Editing a nanobody against a cyclophilin-like domain

The surface this nanobody covered, on a cyclophilin-like domain-containing protein from Actinomycetes, was built mostly from strands and their neighboring loops. It mixed aromatic and small hydrophobic side chains with charged ones. All the structures here, like every gain, loss or lack of change, were computed rather than measured.

The target sequence: MHDTPIHLIIGDDIVGATVWDTPTGRDLLDRLPVTLTFADFGGQEKVARLDGGLTMEGMPSGDDPEVGDLGYYAPNGVVVLYTGEVGFWNGIARIGRMEGDLSVITEHHDDFTVTIERAG

The starting nanobody, 120 residues long: QVQLQESGGGSVQAGGSLRLSCVASGSNFRTKAIDWYRQAPGKQRELVAGILSPSFIEYGDFVKGRFTISRDNAKNTVYLQMDSLKPEDTAVYYCAATRTLYGGGNPDYWGHGTQVTVSS

Predicted complex (target, then binder):
């Protein structure tokens, strides 16, 4: 099929992103709009719990996400905004990619709220 | 590098309370997950509670609302408030720090431990 544009709304800022046409990505899209609270972990990723989790059926067993990716880590049931390199790990699903300057994301050192919705 | 120092252990009667403290030294305390584990004689270490941030807290199943973990980043300190203590809670309690979400949940740094003893 095709990729779906989304918005990450953080206070007055909007970060555009794309969710790819994968089983886990489609499951996330079915949950939108959603408001999640993200925590910084290790300075390399922002993580937020998603109630009920997302399916991993049809996904690779693991992946090596790139900086700027939108992901899901199944063992903990978290949506992930990747801000640094983490390497390959089983349980990671790469499901999309954030656009533009990530400083709106990386400048948050405390918890911050993101509303995720389809663009359009 | 992170160094961890536990305090606040001691002896109490069943039904009593203790507050454990874990003071961390080193940079990037704010970005690490800080956990409390415990180990009774002849038992494996088990997770008691973990905290990344106020929105990202985890408890072991046996806690059942009796313990509360909290974090004061200004003081580089994590607290474990233990209420309604039972003899089964007798163990050495360890503070531990984790740099990354991955790796099977194994902490990277460990404190020396503090003894908690709960009498019948």
């Amino acid at each position: 099929m095709h990729d779906t544009p989304i918005h990450l709304i953080i206070g007055d800022d909007i970060v555009g992103a794309t969710v790819w046409d994968t089983p886990t990505g489609r499951d996330l899209l079915d949950r939108l709009p959603v408001t999640l609270t993200f925590a910084d972990f290790g300075g390399q990723e922002k993580v937020a719990r998603l109630d009920g989790g997302l399916t991993m059926e049809g996904m690779p067993s693991g992946d090596d996400p790139e900086v700027g990716d939108l992901g899901y880590y199944a063992p903990n049931g978290v949506v992930v905004l990747y801000t640094g390199e983490v390497g390959f790990w089983n349980g990671i699903a790469r499901i999309g990619r954030m656009e533009g300057d990530l400083s709106v994301i990386t400048e948050h050192h405390d918890d911050f709220t993101v509303t995720i919705e389809r663009a359009g | 590098q992170v160094q961890l120092q536990e305090s606040g252990g001691g002896s109490v009667q069943a039904g009593g309370s203790l507050r454990l403290s874990c003071v961390a030294s080193g940079s990037n305390f704010r970005t690490k997950a800080i956990d409390w584990y415990r180990q009774a004689p002849g038992k494996q270490r088990e997770l008691v509670a973990g905290i990344l941030s106020p929105s990202f807290i985890e408890y072991g199943d046996f806690v059942k609302g009796r313990f509360t973990i909290s974090r004061d980043n200004a003081k580089n300190t994590v607290y474990l408030q233990m209420d309604s203590l039972k003899p089964e809670d007798t163990a050495v309690y360890y503070c531990a720090a984790t740099r990354t979400l991955y790796g099977g949940g194994n902490p990277d740094y460990w404190g020396h431990g503090t003894q908690v003893t709960v009498s019948s």

Residues are numbered sequentially along each chain, without an antibody numbering scheme. Of the nanobody's three binding loops, CDR1 lay by the target's F41, G42 and D110. CDR2 ran across T37, A39, V47, R49 and D111, and CDR3 reached from F41 to W89. Each trial edited the best design so far and was compared with it.

The first trial was L101M in CDR3, where the leucine rested against the target's F41, Y73 and N76. The edit was predicted to be helpful and was carried forward. Methionine kept those neighbors and added V47 and V78, probably because its longer, unbranched side chain could reach farther into this largely hydrophobic patch.

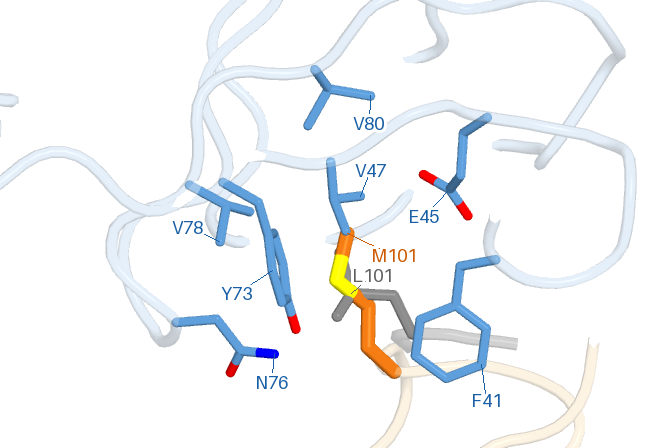
L101M among the target's F41, V47, Y73, N76 and V78, with the old side chain in gray, the new one in orange and target residues in blue. The close-ups each come from a single predicted structure, whose polar contacts are dashed; the description keeps to bonds found in a majority of the models.

Trial 2, G103N, gave a side chain to a CDR3 glycine that only grazed the target's Y73 and W89. It was predicted to be harmless but no real help, so glycine stayed. The asparagine leaned on W89, a contact that apparently added little.

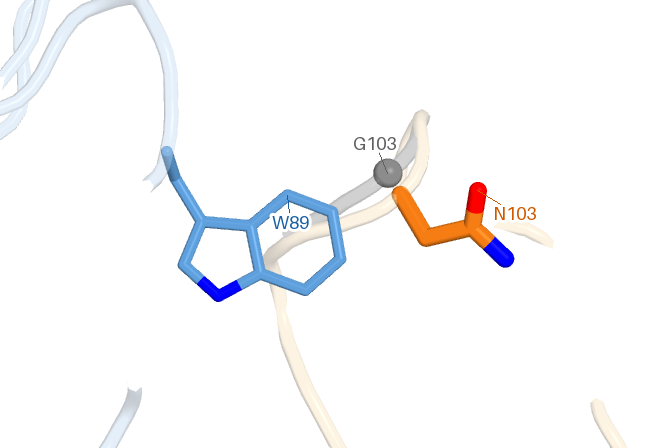
G103N beside the target's W89.

Trial 3 was E58D in CDR2, where the glutamate had only a faint contact with the target's R49. The result was a better predicted binder, and D58 was kept. Aspartate formed a salt bridge with R49. Since the charge was unchanged, the likely advantage was geometry, with the shorter side chain holding its carboxylate where the arginine could meet it.

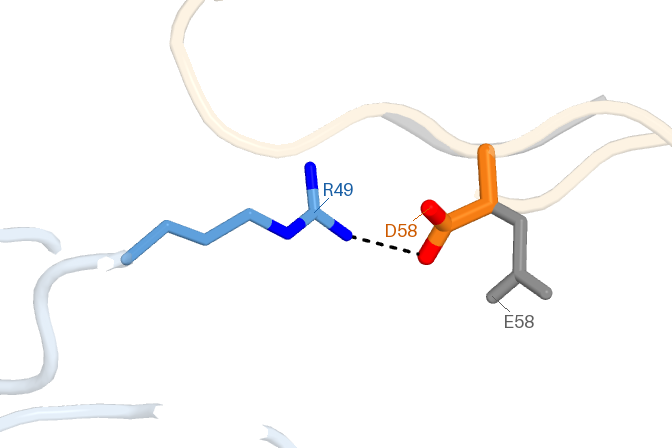
E58D next to the target's R49.

Trial 4 returned to the glycine skimming the target's Y73 and W89, this time with G103D. Predicted binding was about the same, and the edit was left behind. Aspartate lay against W89, and the binder's R30 gained a hydrogen bond to the backbone of the target's H109, but these evidently made little net difference.

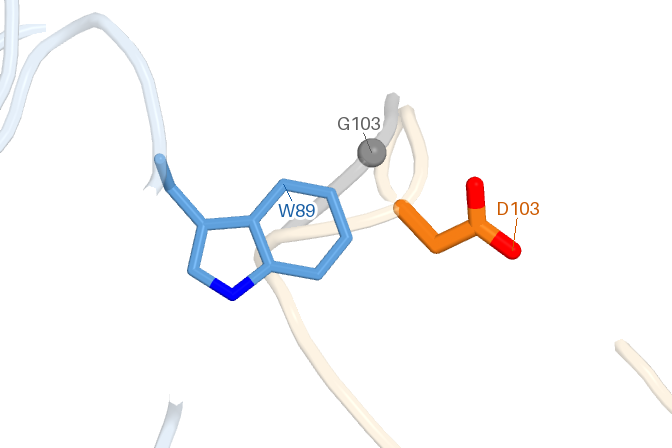
G103D alongside the target's W89.

In trial 5, R99K exchanged one positive side chain for another at a CDR3 position that brushed the target's F41 and G42. The swap was neutral by the score and was not adopted. Lysine stayed just as loosely engaged, suggesting that the interface depended little on arginine here.

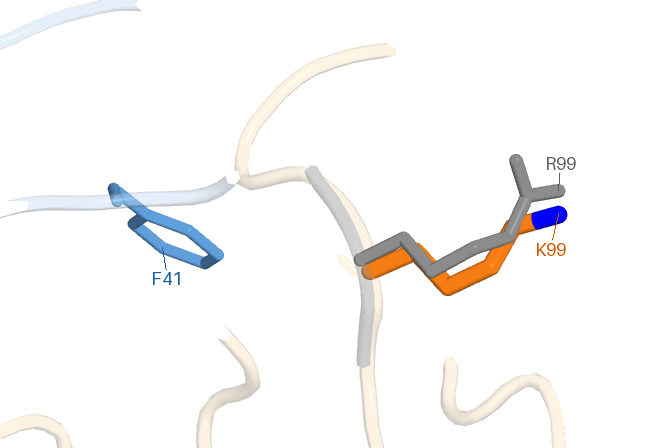
R99K near the target's F41.

Trial 6, G103L, put a hydrophobic residue in place of the glycine at the edge of the target's Y73 and W89. This was a large predicted loss. Leucine touched W89, as asparagine and aspartate had, so the contacts did not explain it. Perhaps the loop tolerated a compact polar side chain better than a bulkier, oily one.

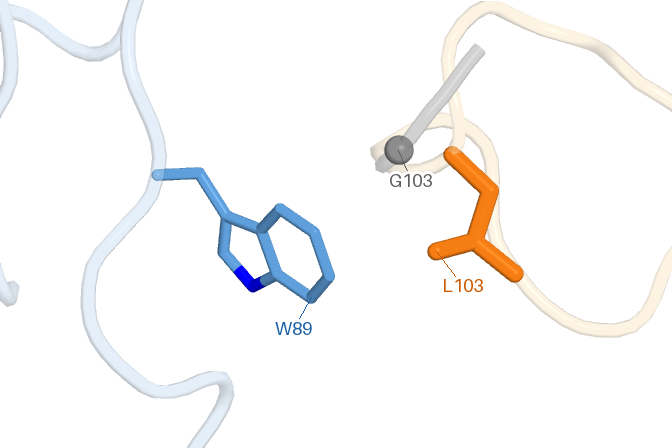
L103 in place of glycine, with the target's W89.

Trial 7 was F56Y in CDR2, adding a hydroxyl to a ring that sat against the target's V47, R49 and V78. It was predicted to be harmless, with no clear benefit, and F56 remained. Tyrosine preserved the packing and made a hydrogen bond to N76. That bond may only have repaid the cost of taking the hydroxyl out of water.

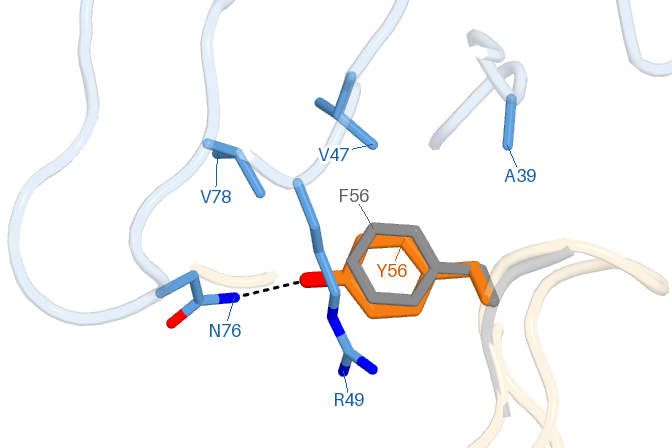
F56Y with the target's A39, V47, R49, N76 and V78.

Trial 8, Y102F, removed a hydroxyl in CDR3. The tyrosine hydrogen-bonded to the target's E45 and Y82 while nestling among E45, Y73, V86, W89 and I92. The variant was a far poorer predicted binder. In its altered pose, phenylalanine had left that site and only grazed R49 and N76. The binder's I57 also lost its backbone hydrogen bond to R49, and M101 lost touch with V78. The hydroxyl seemed to fix the ring in place and thereby help position the whole nanobody.

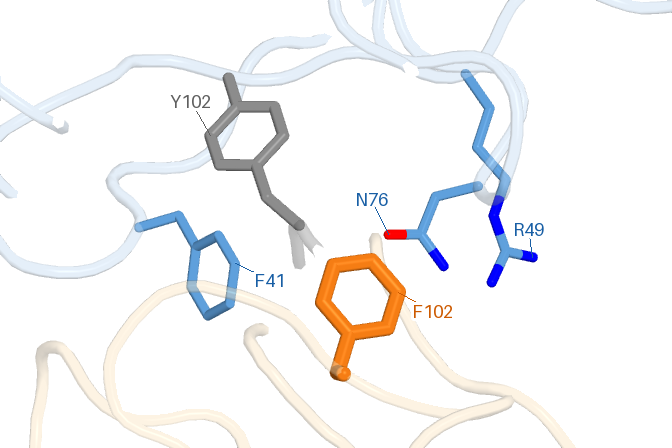
Y102F with the target's F41, R49 and N76, the old binder laid onto the new pose.

Trial 9 made S55R in CDR2. The serine touched the target's T37 and hydrogen-bonded to D111 through both backbone and side chain. The edit was predicted to be very harmful. Arginine stayed against T37 and hydrogen-bonded to it, but the bonds to D111 vanished. Although its charge might seem to suit an aspartate, it was probably too long to reproduce serine's close fit.

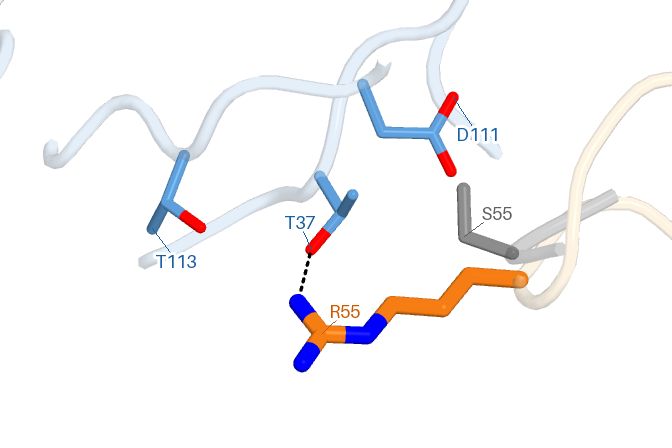
S55R near the target's T37, D111 and T113.

Trial 10 combined I57D, M101W and Y102V. The backbone of I57 bonded to the target's R49, M101 lay in the patch around F41, and Y102 linked E45 and Y82. Together the edits were far inferior by the score, and the binder could not be placed reliably. Crowding by tryptophan and removal of the tyrosine were plausible causes, but this trial could not separate the edits.

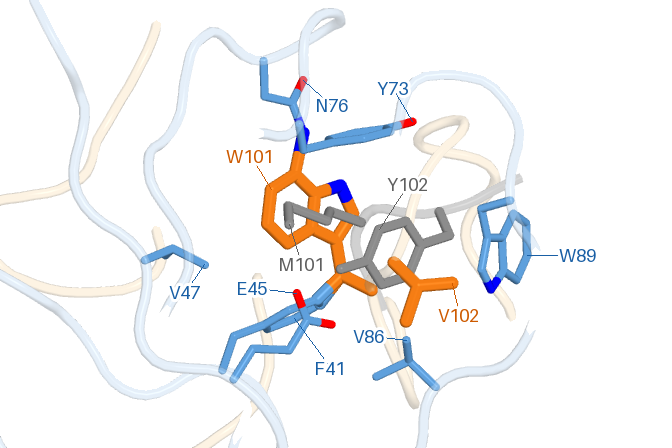
M101W and Y102V with the target's F41, E45, V47, Y73, N76, V86 and W89.

Trial 11 took Y102V alone, replacing the ring that bonded to the target's E45 and Y82 and lay against W89. A large predicted loss followed. Valine had only slight contact with N76. The binder's T100 now met W89, while A33 came away from F41 and M101 from V78. With neither ring nor hydroxyl, valine presumably could not hold the loop in its site.

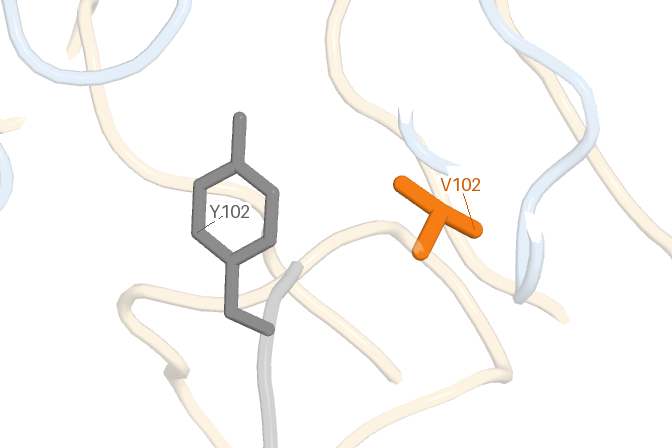
Y102V, with the old binder laid onto the new pose and no target residue close enough to draw.

Trial 12 was M101I, at the methionine spanning the target's F41, V47, Y73, N76 and V78. It produced a much poorer predicted binder. Isoleucine retained only F41 and Y73, less than even the original leucine had reached. Shape appeared to matter along with hydrophobicity, and a branch next to the backbone may have been a poor fit.

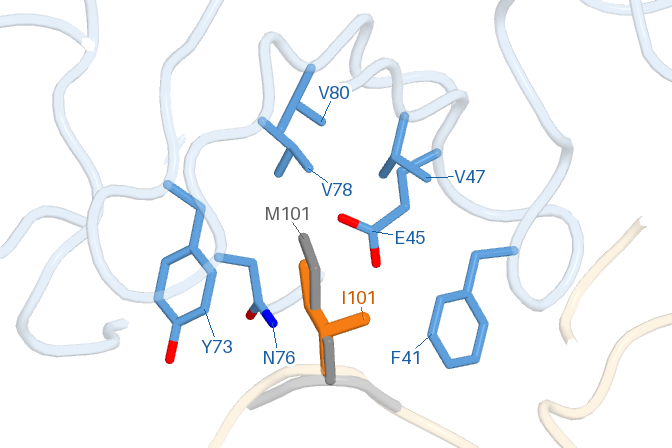
M101I among the target's F41, V47, Y73, N76 and V78.

Trial 13, F56R, replaced the ring lying on the target's V47, R49 and V78. This was predicted to be severely harmful, and no trustworthy binding arrangement emerged. Phenylalanine and tyrosine had both suited the site, so the likely trouble was trading an aromatic ring for a positive charge beside valines and another arginine.

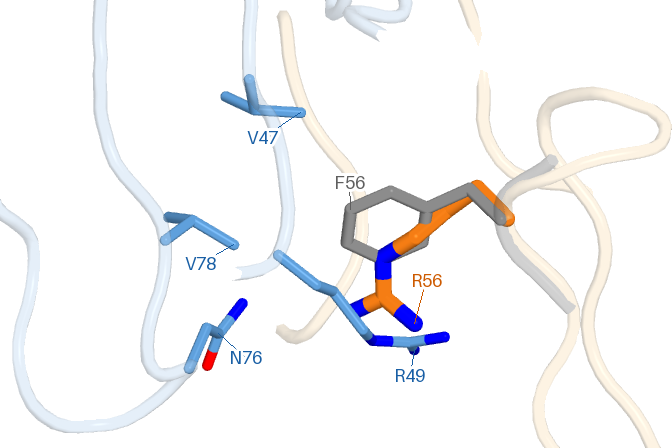
F56R by the target's V47, R49, N76 and V78, the variant laid onto the earlier design's pose.

In trial 14, S53T added a methyl group to a CDR2 serine that hydrogen-bonded to the target's D111. The variant was far inferior by the score. Threonine kept the bond and pressed against A39 and D111, but the binder's L52 lost contact with A39, and I57 lost its backbone bond to R49. Even this little extra bulk may have nudged CDR2 out of position.

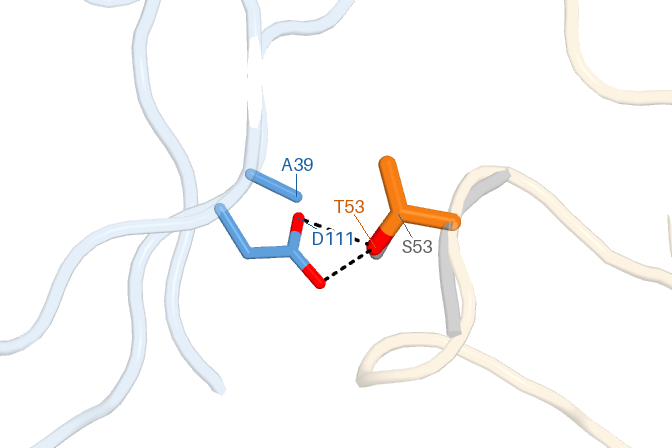
S53T between the target's A39 and D111.

Trial 15 brought together K32Y in CDR1 with T98V and G103N in CDR3. K32 had no consistent contact with the target, T98 skimmed F41, and G103 grazed Y73 and W89. The combination was a predicted gain, and all three edits were carried forward. Y32 still had no stable partner, V98 remained marginal to F41, and N103 rested on W89. As G103N alone had been neutral, the benefit probably involved one or both of the other edits, perhaps through loop shape. The contacts offered no clear explanation.

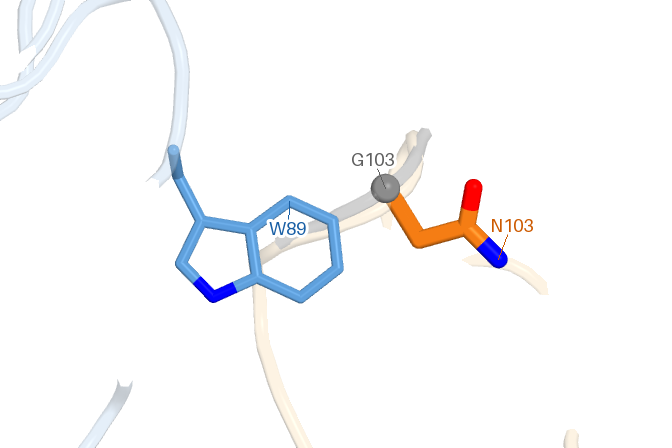
G103N, one of the trial's three edits, beside the target's W89.

Trial 16 applied Y102I to the new best design so far, in which the tyrosine still bonded to the target's E45 and Y82 amid Y73, V86, W89 and I92. The predicted loss was large. Isoleucine held on to V86 and W89 alone. As with phenylalanine and valine, a purely hydrophobic side chain apparently could not serve a site that also had polar partners.

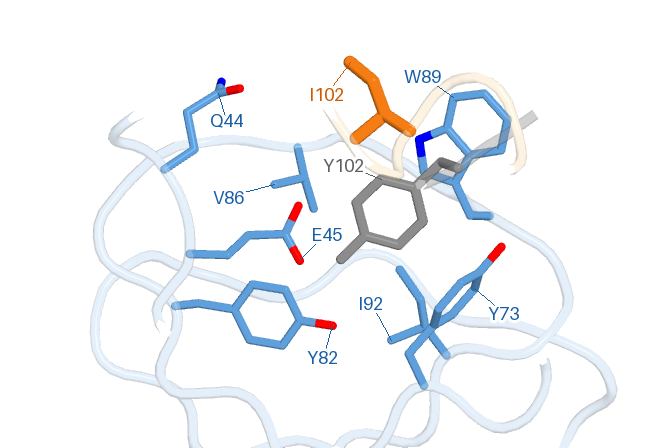
Y102I with the target's Q44, E45, Y73, Y82, V86, W89 and I92.

Trial 17, L52F, enlarged a CDR2 residue that lay along the target's A39, D40 and F41. It made a much poorer predicted binder. Phenylalanine touched the same residues, but the binder's A33 lost contact with F41. The ring may have wedged the surfaces apart, though the contact change was small for such a drop.

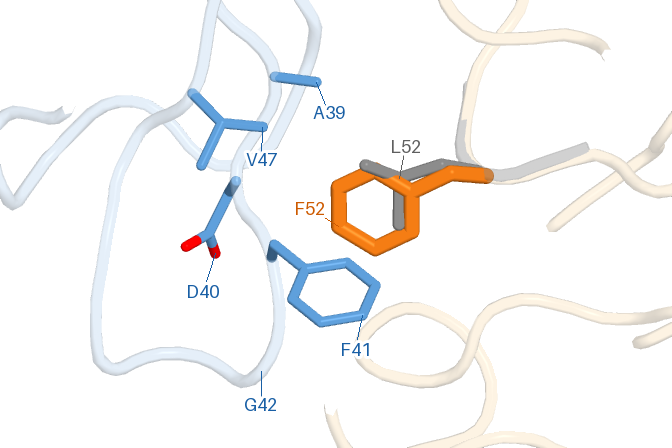
L52F along the target's A39, D40, F41, G42 and V47.

Trial 18 combined S53H, I57E and R99Q. S53 bonded to the target's D111, I57 by now only brushed R49, and R99 sat loosely by F41 and G42. The set was predicted to be very harmful. Histidine bonded to D111 and touched T37 and A39, E57 made a backbone bond to R49, and Q99 stayed peripheral. The binder's T31 picked up D40, but S55 lost its hydrogen bonds to D111. Crowding at position 53 would fit the threonine result, although no single edit could be blamed.

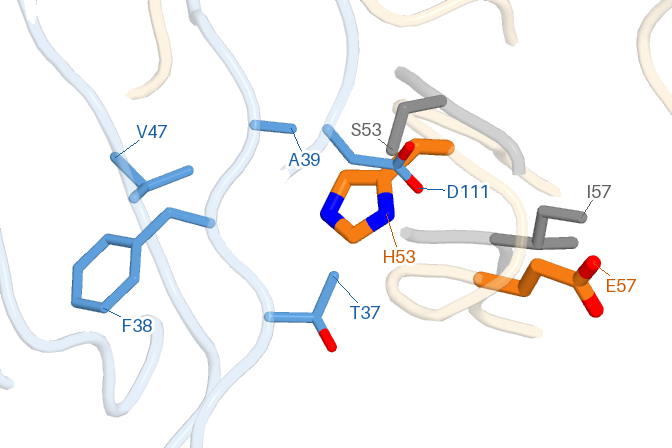
S53H and I57E with the target's T37, F38, A39, V47 and D111.

Trial 19 made R30T, P54L and Y102P. R30 in CDR1 formed a salt bridge with the target's D110, P54 in CDR2 lightly touched D111, and Y102 bonded to E45 and Y82. The variant was far inferior by the score, and its position on the target was left uncertain. Earlier trials suggested that losing the tyrosine could have been enough, but removing the salt bridge and moving proline between loops may have contributed.

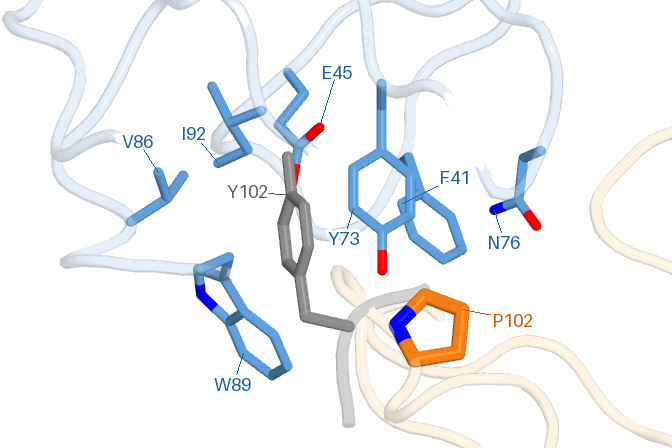
Y102P with the target's F41, E45, Y73, N76, V86, W89 and I92.

The best design overall came from trial 15 and carried K32Y, E58D, T98V, M101 from the first trial's L101M, and G103N. It was a far better predicted binder than the start, with a confidently modelled interface.

The final sequence: QVQLQESGGGSVQAGGSLRLSCVASGSNFRTYAIDWYRQAPGKQRELVAGILSPSFIDYGDFVKGRFTISRDNAKNTVYLQMDSLKPEDTAVYYCAAVRTMYNGGNPDYWGHGTQVTVSS

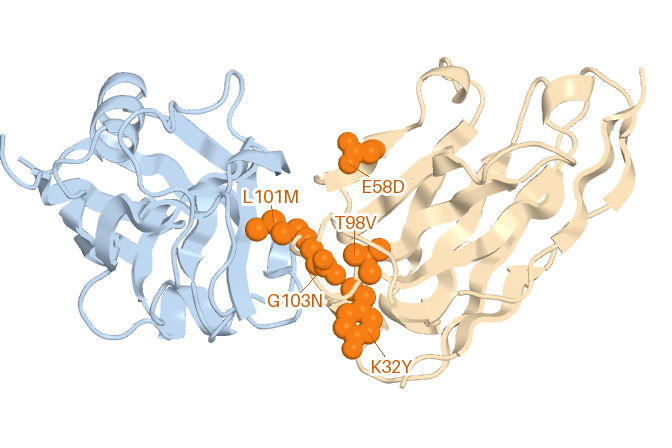
The whole final complex, with the target in pale blue, the binder in pale orange and the side chains that differ from the start as orange spheres.

Against this target, the predictions favored a CDR3 with tyrosine at binder position 102, its hydroxyl meeting the target's E45 and Y82 and its ring among Y73, V86, W89 and I92. Position 101 did best with a long, flexible hydrophobic side chain reaching V47 and V78. In CDR2, they favored leucine at 52, small serines at 53 and 55 facing D111, an aromatic ring at 56, and aspartate at 58 paired with R49. The CDR1 contacts of R30 with the target's D110, T31 with G42 and A33 with F41 were present in the final design but never tested by single edits.

The predictions tolerated lysine at binder position 99 and glycine, asparagine or aspartate at 103. They argued against replacing Y102, adding bulk at 52, 53 or 55, and placing arginine at 56, isoleucine at 101 or leucine at 103. A new contact was not enough on its own, and the favored designs were those that added to the interface while leaving these close fits intact.